The target is a DUF3872 domain-containing protein from Bacteroidales, and the sequence shown may be just one of its domains. The site is a surface of strands with a neighboring loop, approached by helices 1 and 5 of a 94-residue minibinder. All structures and outcomes here are computed predictions, untested by experiment.

Target sequence: MKHMRKISQSIIIIILCTLGIYLNSCKEDETFTVFPTPVWRAEANPDYSVSMTATVVLPANLATYMQPEDQMAAFVGEECRGLAYLVDNIYYLLIKGSPGEQPQISIRYYSSRNQYMYTTDAIITFEADGVYGTTDNPVTLPLSIINK

Starting binder: GEDEAKLAKYIIELIQFFRKNRKEIREIIRQGDPEEVVEKLEKLAKNVDDREFQIFLLEIIETLLAEGNHSDLYEFVDDDEDSTLLDFLEELLQ

Predicted starting complex, target first:
Amino acid sequence: MKHMRKISQSIIIIILCTLGIYLNSCKEDETFTVFPTPVWRAEANPDYSVSMTATVVLPANLATYMQPEDQMAAFVGEECRGLAYLVDNIYYLLIKGSPGEQPQISIRYYSSRNQYMYTTDAIITFEADGVYGTTDNPVTLPLSIINK
Amino acid sequence: GEDEAKLAKYIIELIQFFRKNRKEIREIIRQGDPEEVVEKLEKLAKNVDDREFQIFLLEIIETLLAEGNHSDLYEFVDDDEDSTLLDFLEELLQ
């Protein structure tokens, strides 16, 4: 014989509503800006007759979530200067530039898992024939999320 | 794909190898006869820690120096030759 008291039904409803409110009010979901999948391209530019190489890895907190669809590229301002290739969790970049220029390079990382965009905190200066990390000693990129 | 990314890795590592050893490679090529140049370049390449890249690099050295191409090697080491080879490698990554 089931005993369903008025109080029991009310308590169950209150619990479900409270739980629903609690779950909805739980510390904000990751509310960072979501970006569409980037279509980065490094256009050929005959003035870019020199290059710098970069061999880098994600910091551990991002490396845990790496996906094959993730993207990385190097920029001077908003201009893409090179796309990254991923091999064995190491990103390889050829970064193009003009002789004698020394602009600051930013490296952007797009996480396909959550559609978040990151940019490097490091000060990376372009130098012709520069080598920024190697397979034996890759540089761990300090990355910060881009939130608009 | 995976094959494209692996090729890009090898090309970037090759660029790094030439940049890291530019002065030594230039001296090897300018001072040696072709057979001695191959031997010295291969000895230099054996210092590379990445075994897969080392195999790739040794094959490139032997291919560049295969049969009758010894005079082409000297063109690689003039100041313009370093730029020409690097330009070719960089275009492959476009």
């Amino acid at each position: 014989m089931k005993h369903m008291r008025k109080i029991s039904q009310s308590i169950i409803i209150i619990i479900l509503c409270t739980l629903g409110i609690y779950l909805n009010s739980c510390k904000e979901d990751e509310t960072f800006t979501v970006f569409p999948t980037p279509v980065w391209r490094a256009e050929a530019n005959p003035d870019y007759s020199v290059s710098m190489t970069a061999t880098v890895v994600l910091p551990a907190n991002l490396a845990t979530y790496m996906q094959p669809e993730d993207q990385m590229a190097a920029f001077v301002g908003e201009e893409c200067r090179g796309l990254a290739y991923l091999v064995d969790n190491i990103y390889y970049l050829l970064i193009k530039g003009s002789p004698g220029e020394q602009p600051q390079i930013s490296i952007r990382y797009y996480s396909s898992r959550n559609q978040y965009m990151y940019t490097t905190d490091a000060i990376i200066t372009f130098e012709a024939d520069g080598v920024y990390g190697t397979t034996d000693n890759p540089v761990t990129l300090p990355l910060s999320i881009i939130n608009k | 794909g995976e094959d494209e990314a692996k090729l890009a890795k090898y090309i970037i590592e090759l660029i790094q190898f030439f940049r890291k050893n530019r002065k030594e490679i230039r001296e090897i090529i300018r001072q040696g006869d072709p057979e001695e140049v191959v031997e010295k370049l291969e000895k230099l390449a054996k210092n590379v820690d990445d075994r897969e890249f080392q195999i790739f690099l040794l094959e490139i050295i032997e291919t560049l120096l295969a049969e009758g191409n010894h005079s082409d090697l000297y063109e690689f080491v003039d100041d313009d030759e370093d730029s020409t080879l690097l330009d070719f490698l960089e275009e492959l990554l476009q």

Mutated positions always belong to the binder, and the residues they contact belong to the target.

## Variant 1: S83A/L86I

Neither Ser83 nor Leu86, both in helix 5, touches the target consistently. Predicted binding is essentially unchanged, so the starting design stays. The replacements make no steady contact either, which probably explains the indifference.

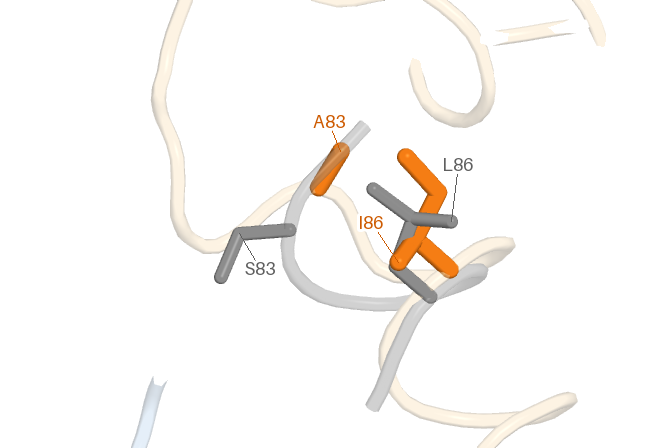
L86I and S83A, with no target residue near enough to draw; close-ups show old side chains gray, new ones orange and target residues blue. Here and below, any dashes link polar atoms that lie close in one sampled model; the text goes by what most predictions agree on, which may be fewer bonds.

## Variant 2: I15L/D82S

Ile15 in helix 1 rests against target Thr53, while the loop residue Asp82 has no steady partner. The variant is expected to bind about as well and is not kept. Leu15 preserves the hydrophobic contact with Thr53, and Ser82 remains unengaged.

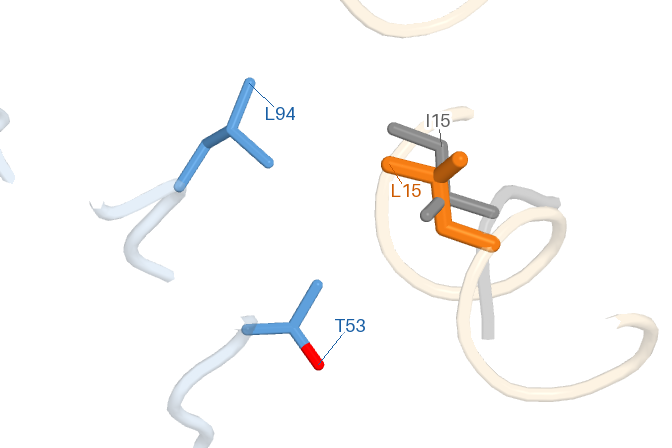
I15L beside target Thr53 and Leu94.

## Variant 3: K9Y/Q16W

In helix 1, Lys9 lies against target Val87 and Tyr92. Gln16 hydrogen-bonds to Thr53 and Thr55 and touches Val131. Mutating both is predicted to weaken binding severely. No reliable binding arrangement emerges; tryptophan may be too bulky for the space by the threonines, though either mutation could be responsible.

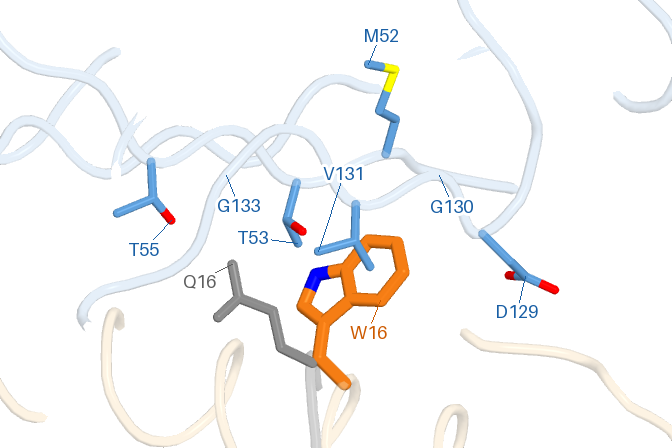
Q16W, overlaid on the earlier design's pose, near target Thr53, Thr55 and Val131.

## Variant 4: K9F/Q16L

This variant also replaces Lys9, by target Val87 and Tyr92, and Gln16, partner of the two threonines. Binding is predicted to be far weaker, and the binder's placement is uncertain. Leucine is compact but has no hydrogen-bonding side chain, so lost polarity may matter as well as size.

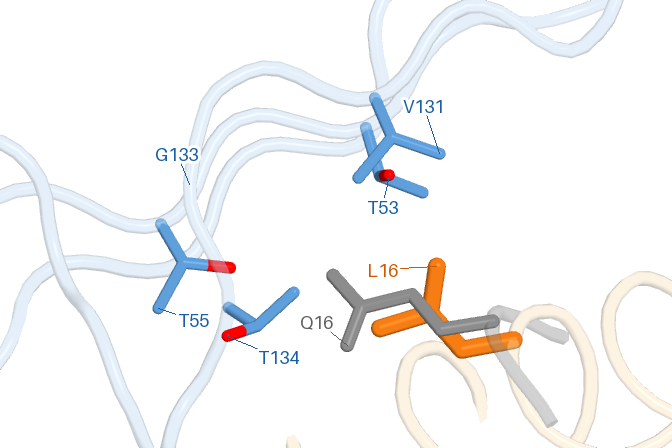
Q16L near target Thr53, Thr55 and Val131.

## Variant 5: I12L/R19K

Ile12 in helix 1 nestles among target Thr53, Tyr92, Leu93 and Leu94. Two turns along, Arg19 hydrogen-bonds to Ser51 and forms a salt bridge with Asp129. The pair of mutations is expected to hurt. Lys19 retains those polar interactions, but Leu12 trades Thr53 and Leu93 for Tyr85. Altered packing is the likelier cause: isoleucine and leucine have the same volume but branch differently.

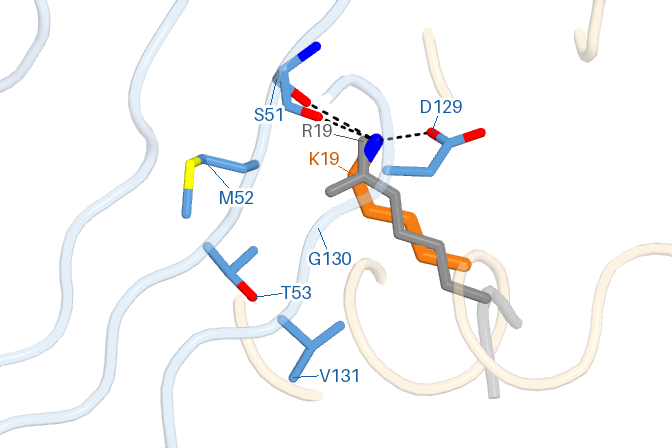
R19K with target Ser51 and Asp129.

## Variant 6: A8V/K9R

Ala8 in helix 1 sits against target Tyr85, and Lys9 against Val87 and Tyr92. The variant is predicted to bind much more weakly. Yet these contacts survive, and Arg9 adds a salt bridge to target Asp88, so the contacts do not explain the decline.

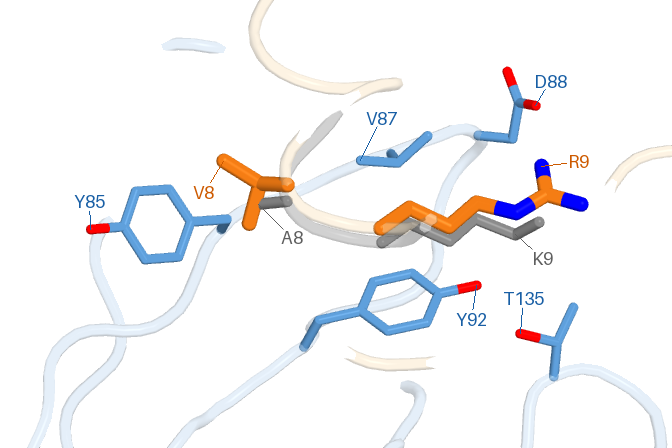
K9R and A8V near target Tyr85, Val87, Asp88 and Tyr92, with the old binder overlaid on the new pose.

## Variant 7: K9F/Q16Y

Aromatic rings replace Lys9, which leans on target Val87 and Tyr92, and Gln16, which bonds to Thr53 and Thr55. Predicted binding falls sharply, with no dependable placement on the target. Tyrosine can hydrogen-bond, but its hydroxyl sits on a large, rigid ring that may not fit. Phe9 could equally be at fault.

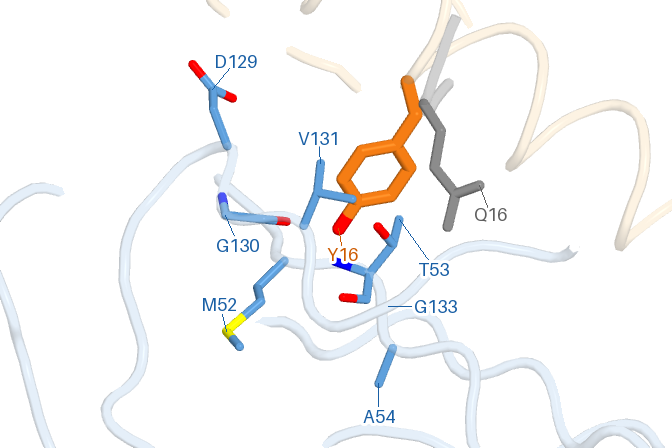
Q16Y, overlaid on the earlier design's pose, near target Thr53, Val131 and Gly133.

## Variant 8: K9N/R19D

Lys9 covers target Val87 and Tyr92, while Arg19 links Ser51 and Asp129. These mutations are expected to hurt badly, and the complex cannot be modelled with confidence. Asp19 would bring a negative charge toward target Asp129, plausibly turning attraction into repulsion, and Asn9 lacks lysine's long hydrocarbon stem.

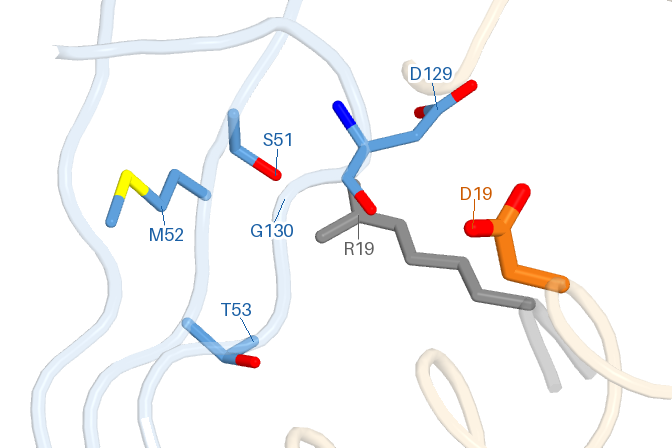
R19D, overlaid on the earlier design's pose, near target Ser51 and Asp129.

## Variant 9: R22K/L93F

Arg22 in helix 1 forms another salt bridge with target Asp129. The binder's Leu93, in helix 5, touches target Leu94 and hydrogen-bonds through its backbone to Tyr85. Predicted binding hardly moves, and the starting design remains the best design so far. Lys22 only grazes Asp129 and Phe93 has no steady contact, suggesting that the original interactions are dispensable or offset by small gains elsewhere.

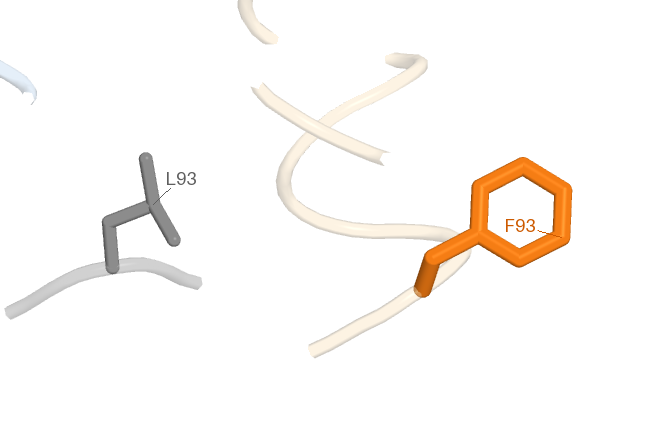
L93F, with the old binder overlaid on the new pose and no target residue near enough to draw.

## Variant 10: L14V/E81N

Neither Leu14 in helix 1 nor the loop residue Glu81 has a steady target partner. Changing them is predicted to strengthen binding, and both mutations are carried forward.

Val14 makes no steady contact, but Asn81 now meets target Val50. The binder's Leu86 also reaches target Leu94 as the binder's Leu93 lets go, and Arg19 gains a hydrogen bond to the Gly130 backbone. Removing a negative charge near target Asp129 may let the loop settle closer, although Val14 could contribute from within the binder.

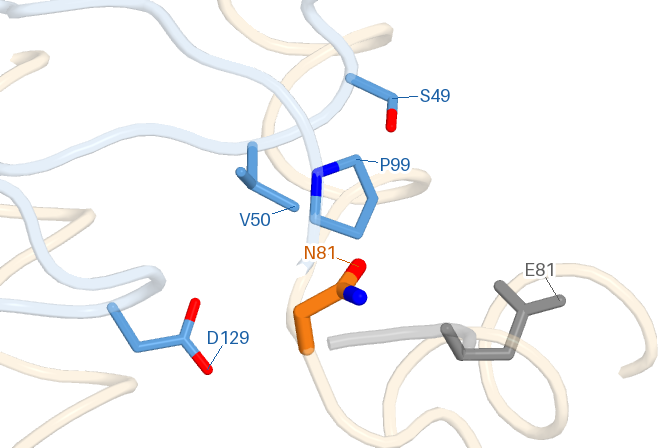
E81N near target Ser49, Val50 and Asp129, with the old binder overlaid on the new pose.

## Variant 11: I15L/Q16N

Ile15 now touches target Thr53 and Leu94, and Gln16 still bonds to Thr53 and Thr55. This variant is predicted to bind more tightly and becomes the best design so far.

Leu15 keeps only Thr53. Asn16 retains the hydrogen bond to Thr53 and the contact with Val131, but gives up Thr55. A shorter amide may let the helix sit more comfortably. I15L made little difference in variant 2, which hints at Asn16, but the different backgrounds leave the credit uncertain.

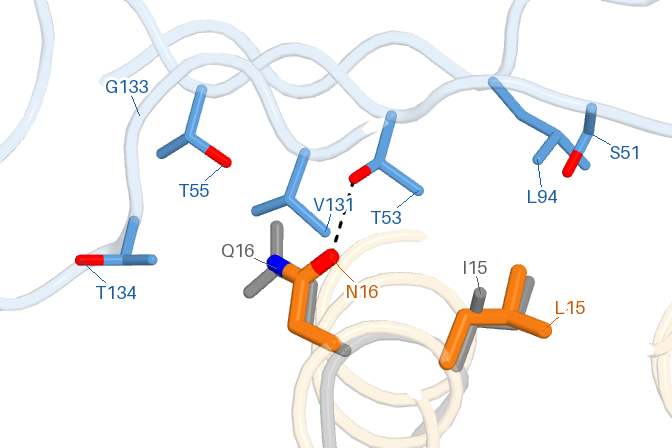
Q16N and I15L near target Thr53, Thr55, Leu94 and Val131.

## Variant 12: R22K/L86I

Arg22 pairs with target Asp129, and Leu86 now fits among Val50, Ser51, Leu94 and Lys96. Weaker binding is predicted, so the mutations are dropped. Lys22 keeps the salt bridge, whereas Ile86 only skims the surface and Asn81 loses Val50. L86I was tolerated in variant 1, before this position was engaged, so its shape probably matters once it meets the target.

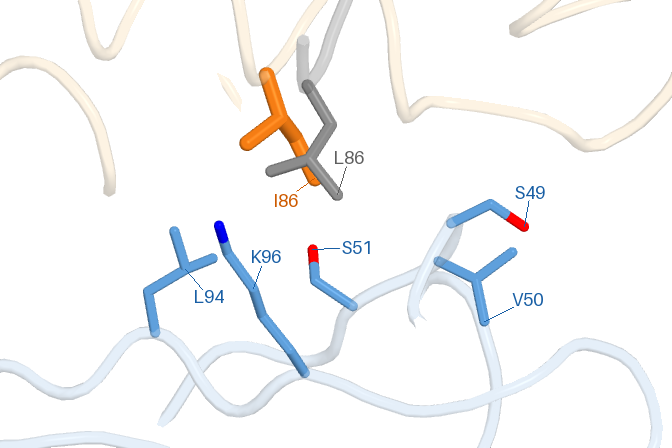
L86I near target Val50, Ser51, Leu94 and Lys96.

## Variant 13: I12V/D80G

Ile12 spans target Thr53, Tyr92, Leu93 and Leu94, while Asp80 in the binder's loop just brushes Asp129. The changes are expected to hurt binding. Val12, one carbon smaller, no longer reaches either target leucine and probably underfills the patch. Gly80 remains marginal, though it could also loosen the loop.

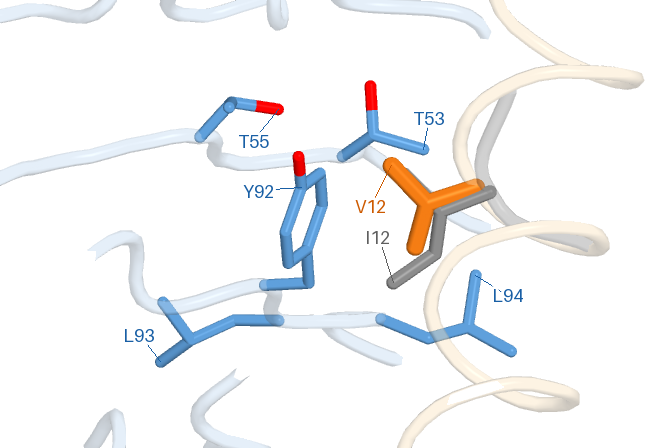
I12V with target Thr53, Tyr92, Leu93 and Leu94.

## Variant 14: N81R/D82R

Asn81 touches target Val50. Asp82 hydrogen-bonds through its backbone to Asp129, despite their like charges. Two arginines here are predicted to weaken binding. Arg82 gains a salt bridge to Asp129 and touches Val50, but Arg81 disengages and the binder's Arg19 loses its bond to Gly130. Matching charges apparently fails to make up for the rearrangement.

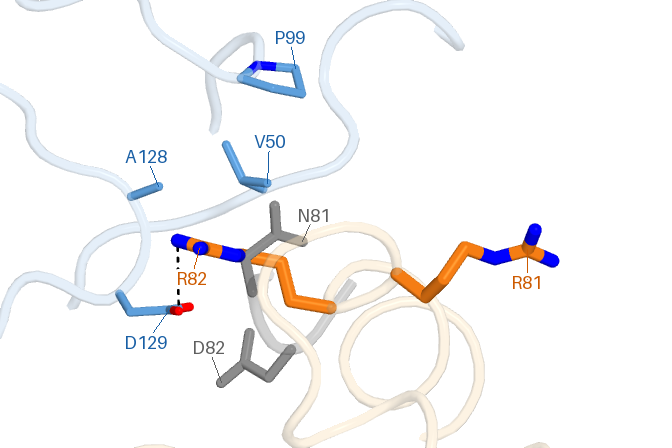
D82R and N81R near target Val50 and Asp129.

## Variant 15: I12V/L86I

Ile12 and Leu86 occupy adjoining patches that share target Leu94. With both mutated, the binder is predicted to bind more weakly. Val12 again misses target Leu93 and Leu94, and Ile86 retains only Leu94. Reduced hydrophobic packing is the likely cost, consistent with variants 12 and 13.

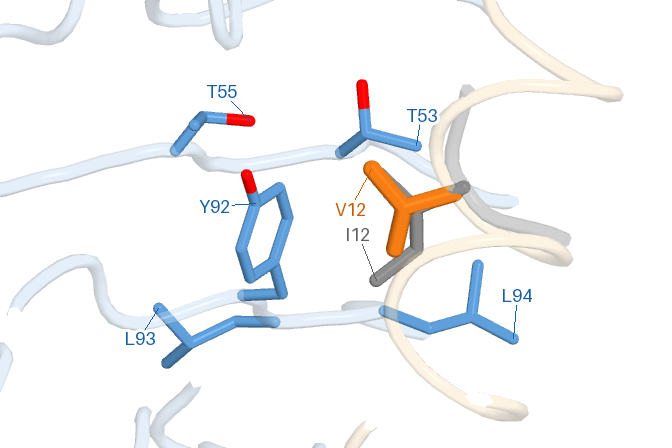
I12V near target Thr53, Tyr92, Leu93 and Leu94.

## Variant 16: N16H/L86K

Asn16 bonds to target Thr53 and touches Val131, and Leu86 lies among Val50, Ser51, Leu94 and Lys96. A large loss of binding is predicted. His16 keeps the hydrogen bond and adds Thr134, but the binder's Ile12 loses Leu94 and Leu15 loses Thr53. Lys86 gives up Val50 and Lys96. The ring may wedge helix 1 outward, and a positive charge probably suits the partly hydrophobic patch beside target Lys96 poorly.

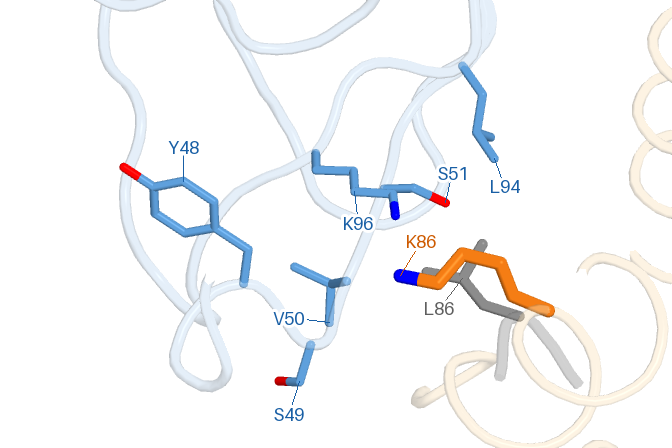
L86K near target Val50, Ser51, Leu94 and Lys96.

## What the target wants from a binder

The best design overall is variant 11, carrying L14V/I15L/Q16N/E81N. It is predicted to bind far more tightly than the starting design, with a confidently modelled interface.

Final binder: GEDEAKLAKYIIEVLNFFRKNRKEIREIIRQGDPEEVVEKLEKLAKNVDDREFQIFLLEIIETLLAEGNHSDLYEFVDDDNDSTLLDFLEELLQ

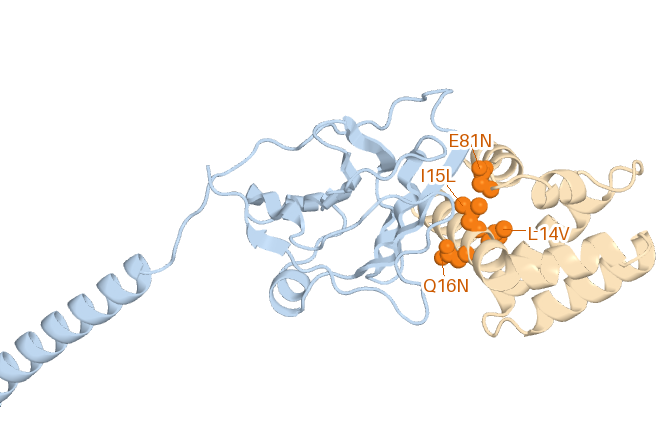
The final complex, with the target pale blue, the binder pale orange and side chains that differ from the start as orange spheres.

The predictions favor an interface carried by helix 1. Isoleucine suits binder position 12, covering target Thr53, Tyr92, Leu93 and Leu94, and a compact amide at 16 supplies a hydrogen bond to Thr53. Position 19 favors a long, positive side chain bridging Ser51 and Asp129, supported by another at 22. Ala8 against Tyr85 and Lys9 against Val87 and Tyr92 are safest retained, although neither was changed alone.

Beyond that helix, the favored design places a neutral asparagine at 81 against target Val50, and leucine at 86 among Val50, Ser51, Leu94 and Lys96.

The predictions, all from paired mutations, argue against rings or leucine at 16, leucine or valine at 12, an acid at 19, and isoleucine or lysine at an engaged position 86. Extra salt bridges are no guarantee of tighter predicted binding, and close fit appears to matter more.